A minibinder against the Syd protein

The binder covers a surface of the Syd protein (SUKH-2) from Bacillales that centres on strands bearing histidine and phenylalanine side chains. A helix borders these strands, and loops rich in aspartate and glutamate extend the site.

The target sequence is: MSVINSLKEYFETLHNYWNSSYGTLPQVPFDELINPMLYQGEPDEEEYVSWLPKLKETNEDFKAIESDIGLCLHSSIKEYFNSYWFLELQGFFHSKLIHLEPVEPGKDLRNFFVNQKTYEENQGKQLKNIHIGFISPDDLALVINNETGEVLQENFETGELTVIAESLEMLISELRMSK

The starting design, a helical minibinder of 72 residues, is: MKTKEELEKEKEELKAQVEELADGFPDELLFPASYIRGKIKMWYRYQAYTREELERLIKKAKIVKRRYEKRQ

Predicted starting complex, target first:
Amino acid sequence: MSVINSLKEYFETLHNYWNSSYGTLPQVPFDELINPMLYQGEPDEEEYVSWLPKLKETNEDFKAIESDIGLCLHSSIKEYFNSYWFLELQGFFHSKLIHLEPVEPGKDLRNFFVNQKTYEENQGKQLKNIHIGFISPDDLALVINNETGEVLQENFETGELTVIAESLEMLISELRMSK
Amino acid sequence: MKTKEELEKEKEELKAQVEELADGFPDELLFPASYIRGKIKMWYRYQAYTREELERLIKKAKIVKRRYEKRQ
């Protein structure tokens, strides 16, 4: 399974969940600073707005990003950021809530990766694991081993790493809307 | 660039807001306090978010909290 196909299936699951549970499209808190291209209609009185993901029609040029960080990104990472525009990607993996980094219209993708490189260099290290999300309630980082494509949890305080999925596409394909 | 002391003060201020927002949230909501705490930890670690971006995240969490409280 590819990352783009796992995302497609996730968004179909998300849509079906919202429709069956609430009778609506997926909804998020309104953010006036986001390009409204994904929004469907206007925000309601509670400041929520419906949205749908949109397939990206142009590819990000990862060559410039990879040059800036001195590293070739794993193909699953590049596919993730080059597949869809979307506002939220969350789900349960086993018993834990996974939050993946959104690909919002206007996201500064170069800055997202360069900041991670800068952090590692300030620690005297090379960038190896790419941050892509969080795990709740344990407050763990979700990272990808750039060499292998494996998905790991990282303890923010200790740096302890544990493999939780063989690939990003496998993780995404297993996300559920409920425990 | 902000000093380490300024970043720690901002982190503590944001943590206080997170604790206030977390009161009454069930663990399974889409914007749980742990998600916000994770974002703050990443902000401190990577310098990846501006203060504006983090304030946007907190604003969204307040919207979620208001809807949750209203529907109880």
């Amino acid at each position: 399974m590819s990352v783009i196909n796992s995302l497609k299936e996730y968004f179909e699951t998300l849509h079906n969940y919202w429709n069956s549970s609430y009778g609506t499209l997926p909804q998020v808190p309104f953010d006036e600073l986001i390009n409204p291209m994904l929004y469907q209609g206007e925000p309601d009185e509670e400041e929520y707005v419906s949205w749908l993901p949109k397939l990206k029609e142009t590819n990000e040029d990862f060559k410039a990003i990879e040059s800036d960080i001195g590293l070739c990104l794993h193909s699953s990472i590049k596919e993730y950021f080059n597949s869809y525009w979307f506002l939220e990607l969350q789900g349960f993996f086993h018993s834990k809530l996974i939050h993946l980094e959104p690909v919002e219209p206007g996201k500064d993708l170069r800055n997202f990766f360069v900041n991670q490189k800068t952090y590692e260099e300030n620690q005297g290290k090379q960038l190896k694991n790419i941050h892509i999300g969080f795990i709740s309630p344990d407050d763990l980082a979700l990272v990808i081993n750039n060499e292998t494509g494996e998905v790991l949890q990282e303890n923010f305080e200790t740096g302890e790493l544990t493999v939780i999925a063989e690939s990003l596409e496998m993780l995404i394909s297993e996300l559920r809307m409920s425990k | 660039m902000k000093t380490k002391e300024e970043l720690e003060k901002e982190k503590e201020e944001l943590k206080a807001q997170v604790e206030e927002l977390a009161d009454g949230f069930p663990d399974e909501l889409l914007f749980p306090a742990s998600y916000i705490r994770g974002k703050i930890k990443m902000w401190y670690r990577y310098q990846a978010y501006t203060r504006e971006e983090l304030e946007r995240l907190i604003k969204k969490a307040k919207i979620v909290k208001r809807r949750y409280e209203k529907r109880q």

All structures here are modelled, and every effect on binding comes from a computed score rather than a measurement. Each mutant is made from the best design so far, called the incumbent.

Tyr35Gln alters a residue of the binder's second helix that lies against target His99 and Phe134. The mutant ranks about level with the starting design, which stays. Glutamine hydrogen-bonds to His99 but leaves Phe134, and the salt bridges from binder Lys39 and Lys59 to target Glu101 and Glu32 disappear. The new bond may offset these losses.

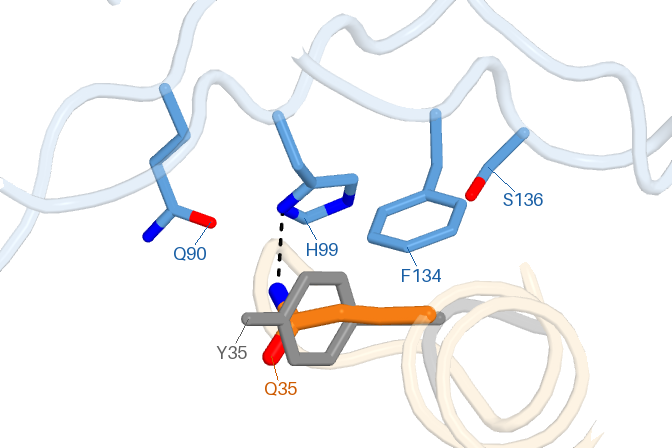
Tyr35Gln beside target His99 and Phe134, with the old side chain gray, the new one orange and target residues blue. Here and below, any dashes link polar atoms that lie close in one sampled model; only those that persist from model to model count as bonds in the text.

Val64Ile enlarges a third-helix residue resting on target Pro29. Predicted affinity is essentially unchanged, and valine stays. Isoleucine meets the same proline, so its extra carbon apparently finds nothing useful to cover.

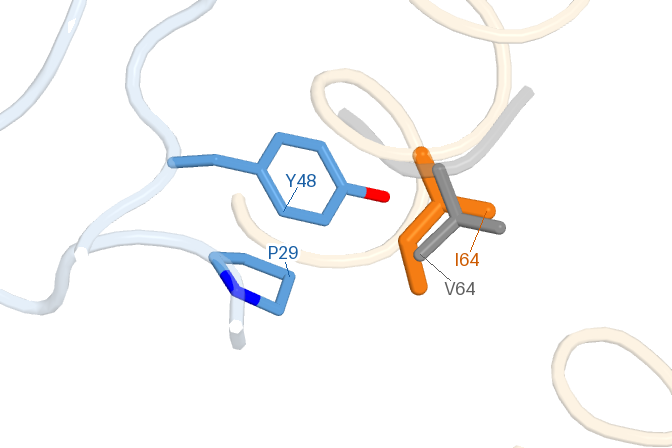
Val64Ile with target Pro29 and Tyr48.

Gln47Arg falls in the loop after the second helix, where glutamine only grazes target Asn115. The mutant ranks better and becomes the incumbent. Residue 47 now makes a backbone hydrogen bond with Asn115, although binder Leu30 and Met42 lose touch with target Gln90 and Phe156. A backbone bond needs no particular side chain, so the gain may reflect loop placement more than charge.

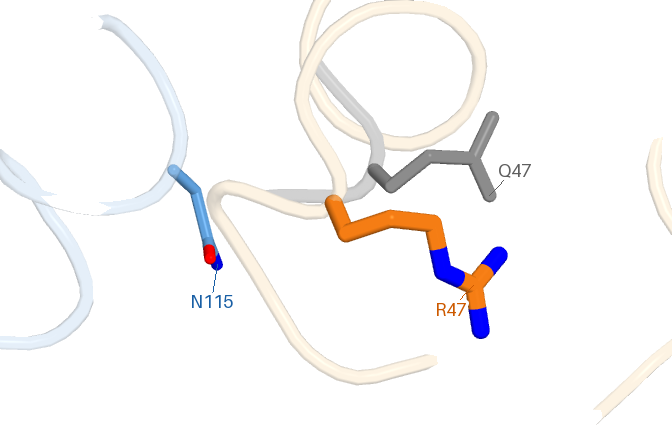
Gln47Arg beside target Asn115.

In Lys15Met/Glu28Tyr/Ala33Pro/Glu69Lys, the only replaced residue with a steady partner is Glu28, which lies on target Phe92. Predicted affinity increases, and all four mutations are carried forward. Tyr28 merely brushes target Gln90, and the others make no lasting contact. The contacts do not explain the gain, and no single mutation can be credited.

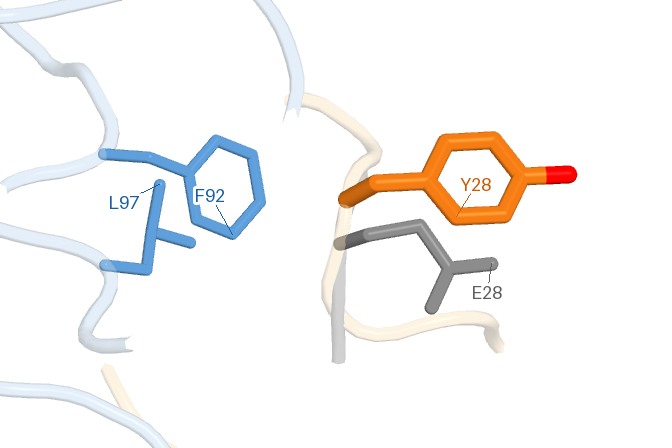
Glu28Tyr with target Phe92 and Leu97.

Leu29Ile/Phe31Met/Lys39Gln/Arg56Lys comes next. Binder Leu29 skims target Gln90, and Phe31 rests on target Pro29. Binder Lys39 and Arg56 form salt bridges with target Glu101 and Asp31 while touching target Phe134 and Leu33, respectively. The mutant underperforms in silico and is dropped. Ile29 and Met31 behave much like their predecessors, but Gln39 keeps only Phe134, and Lys56 trades both partners for target Glu32. Since the Glu101 bridge also vanishes in Tyr35Gln without net cost, position 56 is a plausible cause, though it is not isolated.

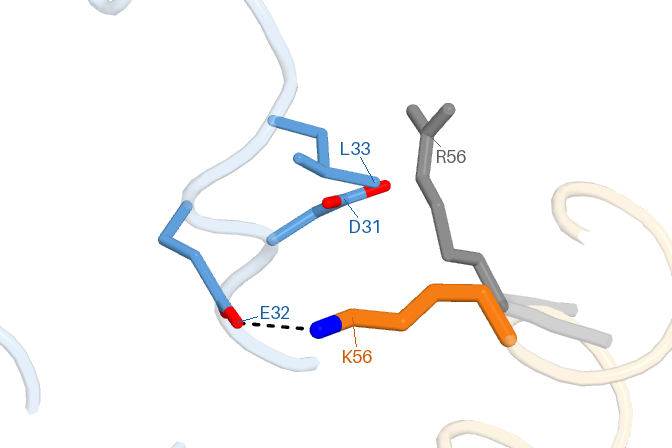
Arg56Lys with target Asp31, Glu32 and Leu33.

Gly38Ile adds a side chain where the second helix scarcely reaches target Phe134 and Phe156. Predicted affinity is lower, so glycine stays. Isoleucine contacts both rings and target Asp139. Added contact need not help: a branched hydrocarbon may crowd this close approach or shield the aspartate from water.

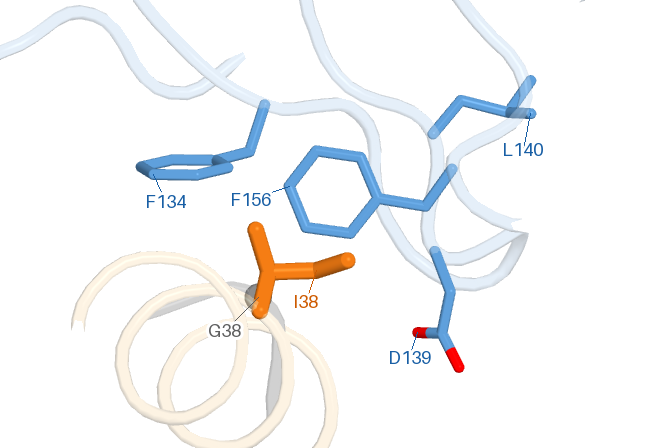
Gly38Ile among target Phe134, Asp139 and Phe156.

Ser34Trp/Lys60His/Arg66Asn/Arg67Tyr spans two helices. Binder Ser34 hydrogen-bonds to target Ser136 and touches Pro137 beside it, while binder Lys60, Arg66 and Arg67 pair with target Asp31, Glu47 and Glu46. The mutant ranks far worse and is discarded. The binder shifts on the target, leaving Trp34 and Asn66 without steady partners, His60 on target Pro29 and Tyr67 on target Tyr48. Bulk at a snug serine site and lost charge pairing could both contribute.

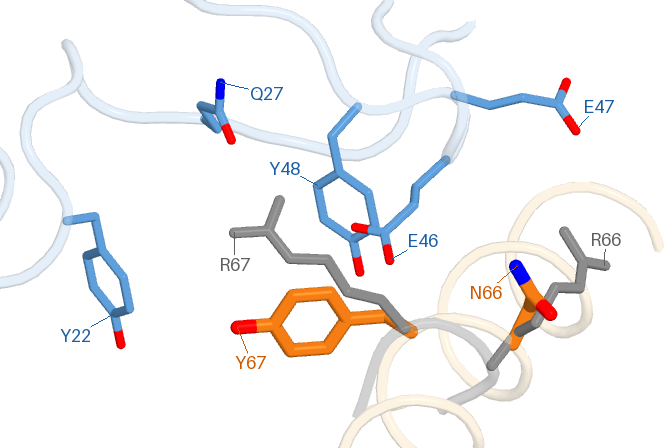
Arg67Tyr and Arg66Asn with target Gln27, Glu46, Glu47 and Tyr48.

Arg47Gln restores the original residue at the position whose backbone bonds to target Asn115. The score hardly moves, and the incumbent keeps arginine. Glutamine now makes the same bond, which suggests that the loop in this background does not need arginine to hold it there.

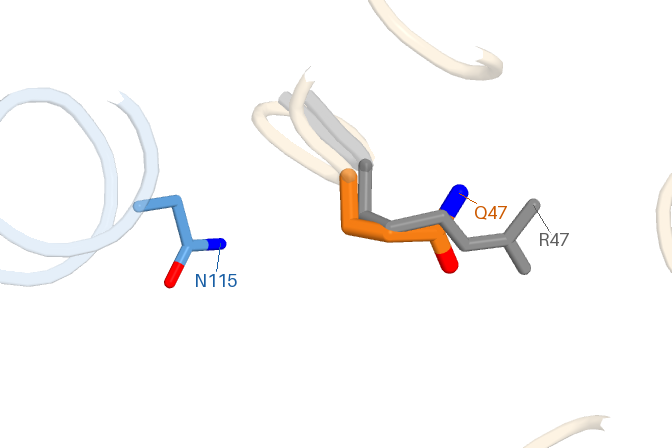
Arg47Gln beside target Asn115.

Ala48Ile changes the neighbouring loop residue, which has only a glancing contact with target Asn115. This mutant outperforms the incumbent in silico and replaces it. Isoleucine settles against target Phe112, and binder Tyr46 gains a hydrogen bond to target Glu120, while binder Arg45 loses one to the backbone of target Phe156. The likely benefit is hydrophobic contact with a ring beyond alanine's reach.

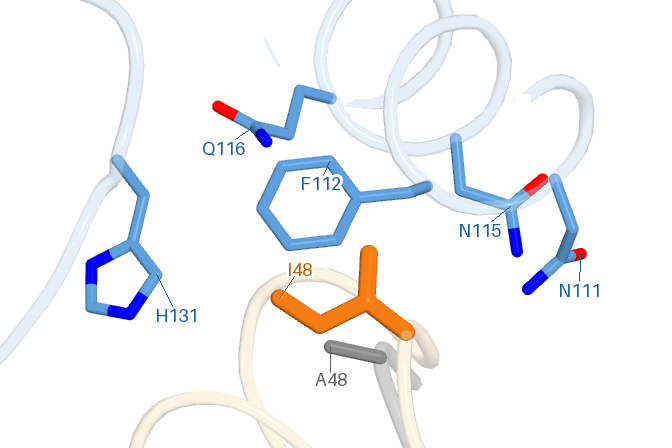
Ala48Ile with target Phe112, Asn115 and Gln116.

Phe31His exchanges the binder ring lying on target Pro29 for a smaller, polar one. Predicted affinity holds steady, and phenylalanine is retained. Histidine keeps the proline contact and hydrogen-bonds to target Glu88, a bond that may only repay the cost of taking both groups out of water.

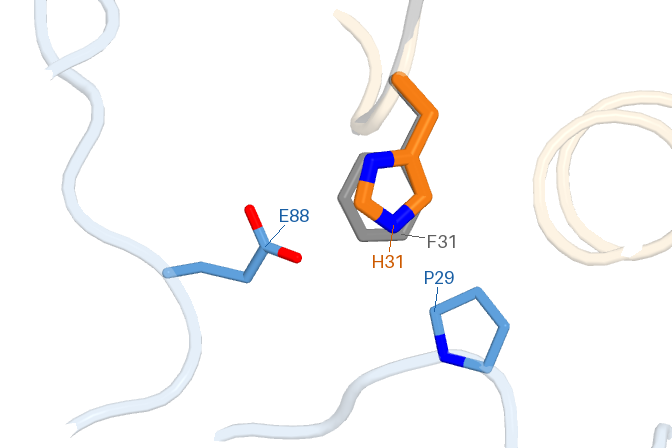
Phe31His with target Pro29 and Glu88.

Arg47Asp reverses the charge of the loop residue bonded through its backbone to target Asn115. The mutant ranks about the same and is not adopted. Aspartate makes backbone hydrogen bonds with target Asn111 and Asn115, while binder Lys39 loses its bridge to target Glu101. Again the backbone seems to matter more here than the side chain.

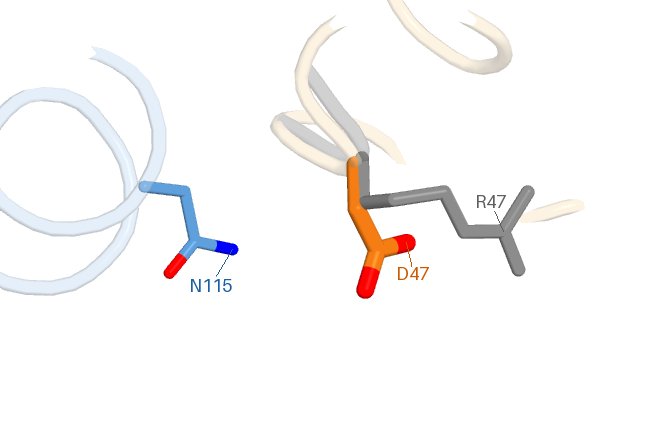
Arg47Asp beside target Asn115.

Lys41Arg/Met42Thr/Arg45Leu/Lys60Tyr reaches into the centre of the interface. Binder Met42 lies among target His131, Phe134 and Phe156, and binder Lys41, Arg45 and Lys60 pair with target Asp139, Glu154 and Asp31. The mutant is neither superior nor inferior by the score, and the incumbent stands. Arg41 preserves its salt bridge, Thr42 retains His131 and Phe134, Leu45 loses Glu154 but stays on target Tyr119, and Tyr60 hydrogen-bonds to Asp31. Each replacement does at least part of the old job, which may explain the tolerance.

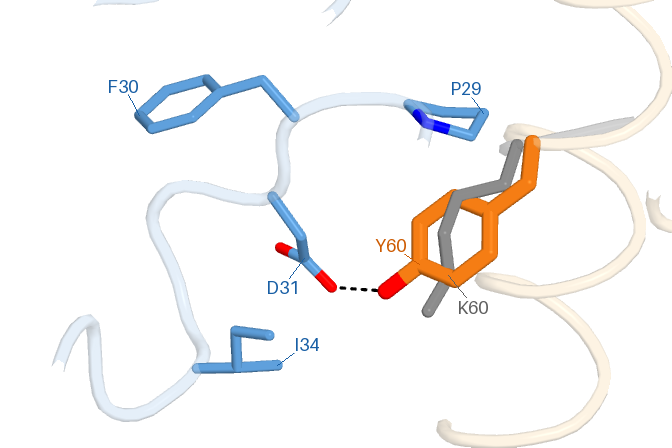
Lys60Tyr with target Pro29 and Asp31.

Leu30Phe/Lys39Tyr/Lys60Tyr/Arg67His introduces four rings. Binder Leu30 touches target Val28 and Glu88, the lysines pair with target Glu101 and Asp31, and Arg67 engages target Gln27, Glu46 and Tyr48. Predicted affinity decreases, and the mutant is set aside. Phe30 moves to target Trp18 and Gln90, Tyr39 and His67 make contact without salt bridges, and Tyr60 again bonds to Asp31. Binder Arg71 also loses its bridge to Glu46. The cumulative loss of charge pairs may be responsible, as may the displacement at position 30.

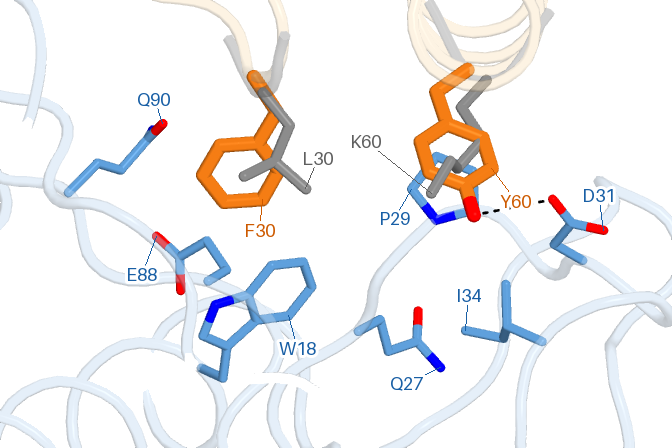
Leu30Phe and Lys60Tyr with target Trp18, Pro29, Asp31, Glu88 and Gln90.

Phe31Asp/Met42His/Arg45Pro/Tyr46Leu replaces the ring on target Pro29, the methionine in the central aromatic patch, the arginine paired with target Glu154, and the tyrosine against target Gln116, Tyr119 and Glu120. The mutant is far inferior by the score and is rejected. The binder changes position, with Pro45 and Leu46 disengaged, Asp31 hardly in contact, and His42 against target Asp139 and Phe156. Proline probably distorts the second helix, and the removal of aromatic surface may add to the damage.

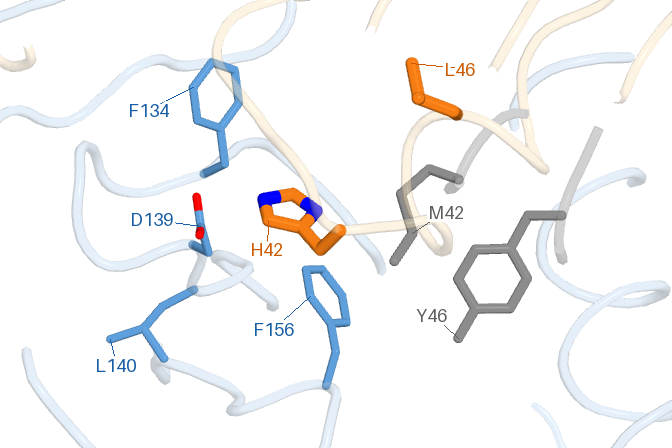
Met42His and Tyr46Leu with target Phe134, Asp139 and Phe156, the old binder laid onto the new pose.

Arg67Trp replaces a third-helix residue that hydrogen-bonds to target Gln27, pairs with target Glu46 and lies along target Tyr48. The mutant performs comparably in silico, and arginine stays. Tryptophan sits against target Tyr22 and Tyr48, so aromatic packing seems able to stand in for the polar bonds. Elsewhere, binder Lys41 loses its bridge to target Asp139.

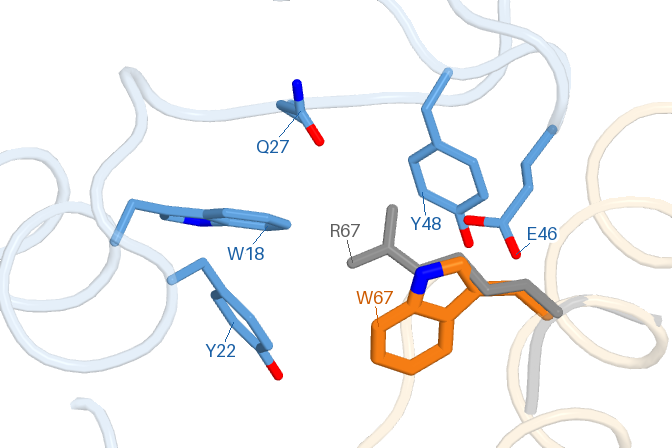
Arg67Trp with target Tyr22, Gln27, Glu46 and Tyr48.

Tyr46Pro changes the end of the second helix, where tyrosine leans on target Gln116 and Tyr119 and hydrogen-bonds to target Glu120. Predicted affinity is much lower, and tyrosine is kept. Proline retains only Tyr119, and new contacts from binder Ile48 to target Gln116 and His131 do not compensate. Both the missing ring and proline's lack of an amide hydrogen for helical bonding are likely costs, which this mutant cannot separate.

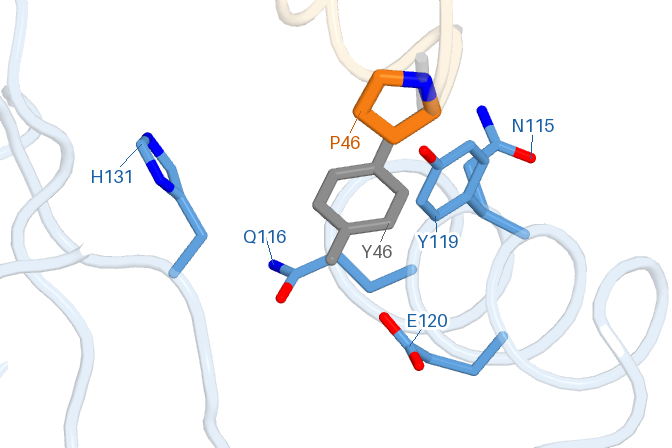
Tyr46Pro with target Gln116, Tyr119 and Glu120.

The best design overall is Lys15Met/Glu28Tyr/Ala33Pro/Gln47Arg/Ala48Ile/Glu69Lys, which ranks far better than the start and has a confidently predicted interface. Its sequence is: MKTKEELEKEKEELMAQVEELADGFPDYLLFPPSYIRGKIKMWYRYRIYTREELERLIKKAKIVKRRYKKRQ

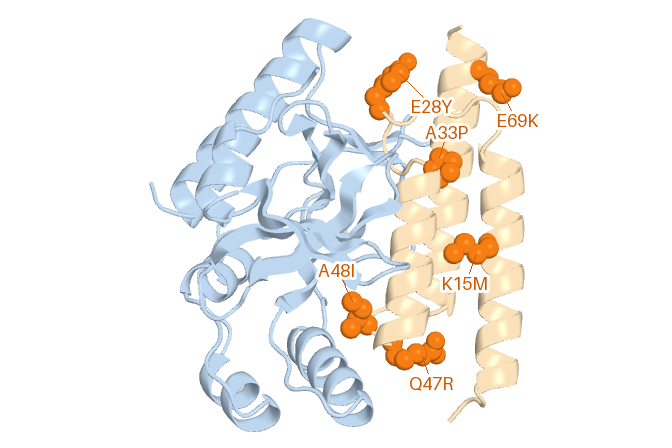
The final complex, with the target pale blue, the binder pale orange and side chains that differ from the start as orange spheres.

The predictions favor a binder whose second helix fits closely over the target's central patch. Binder Tyr35 and Met42 cover target His99, His131, Phe134 and Phe156, with glycine at position 38 and a small hydrogen-bonding serine at 34. Against the target's helix, they favor tyrosine at binder position 46, a backbone hydrogen bond from 47, where several side chains serve, and a hydrophobic residue such as isoleucine at 48 to reach target Phe112.

Along the acidic loops, the favored design offers Arg56, Lys60, Arg66, Arg67 and Arg71 to target Asp31, Glu46 and Glu47, while binder Phe31, Ile63 and Val64 surround target Pro29. An aromatic residue can be tolerated at 60 or 67 when it supplies substitute contacts. The predictions argue against bulk at 38, proline near the end of the second helix, and combinations that remove several charges facing the acidic loops while enlarging position 30 or 34.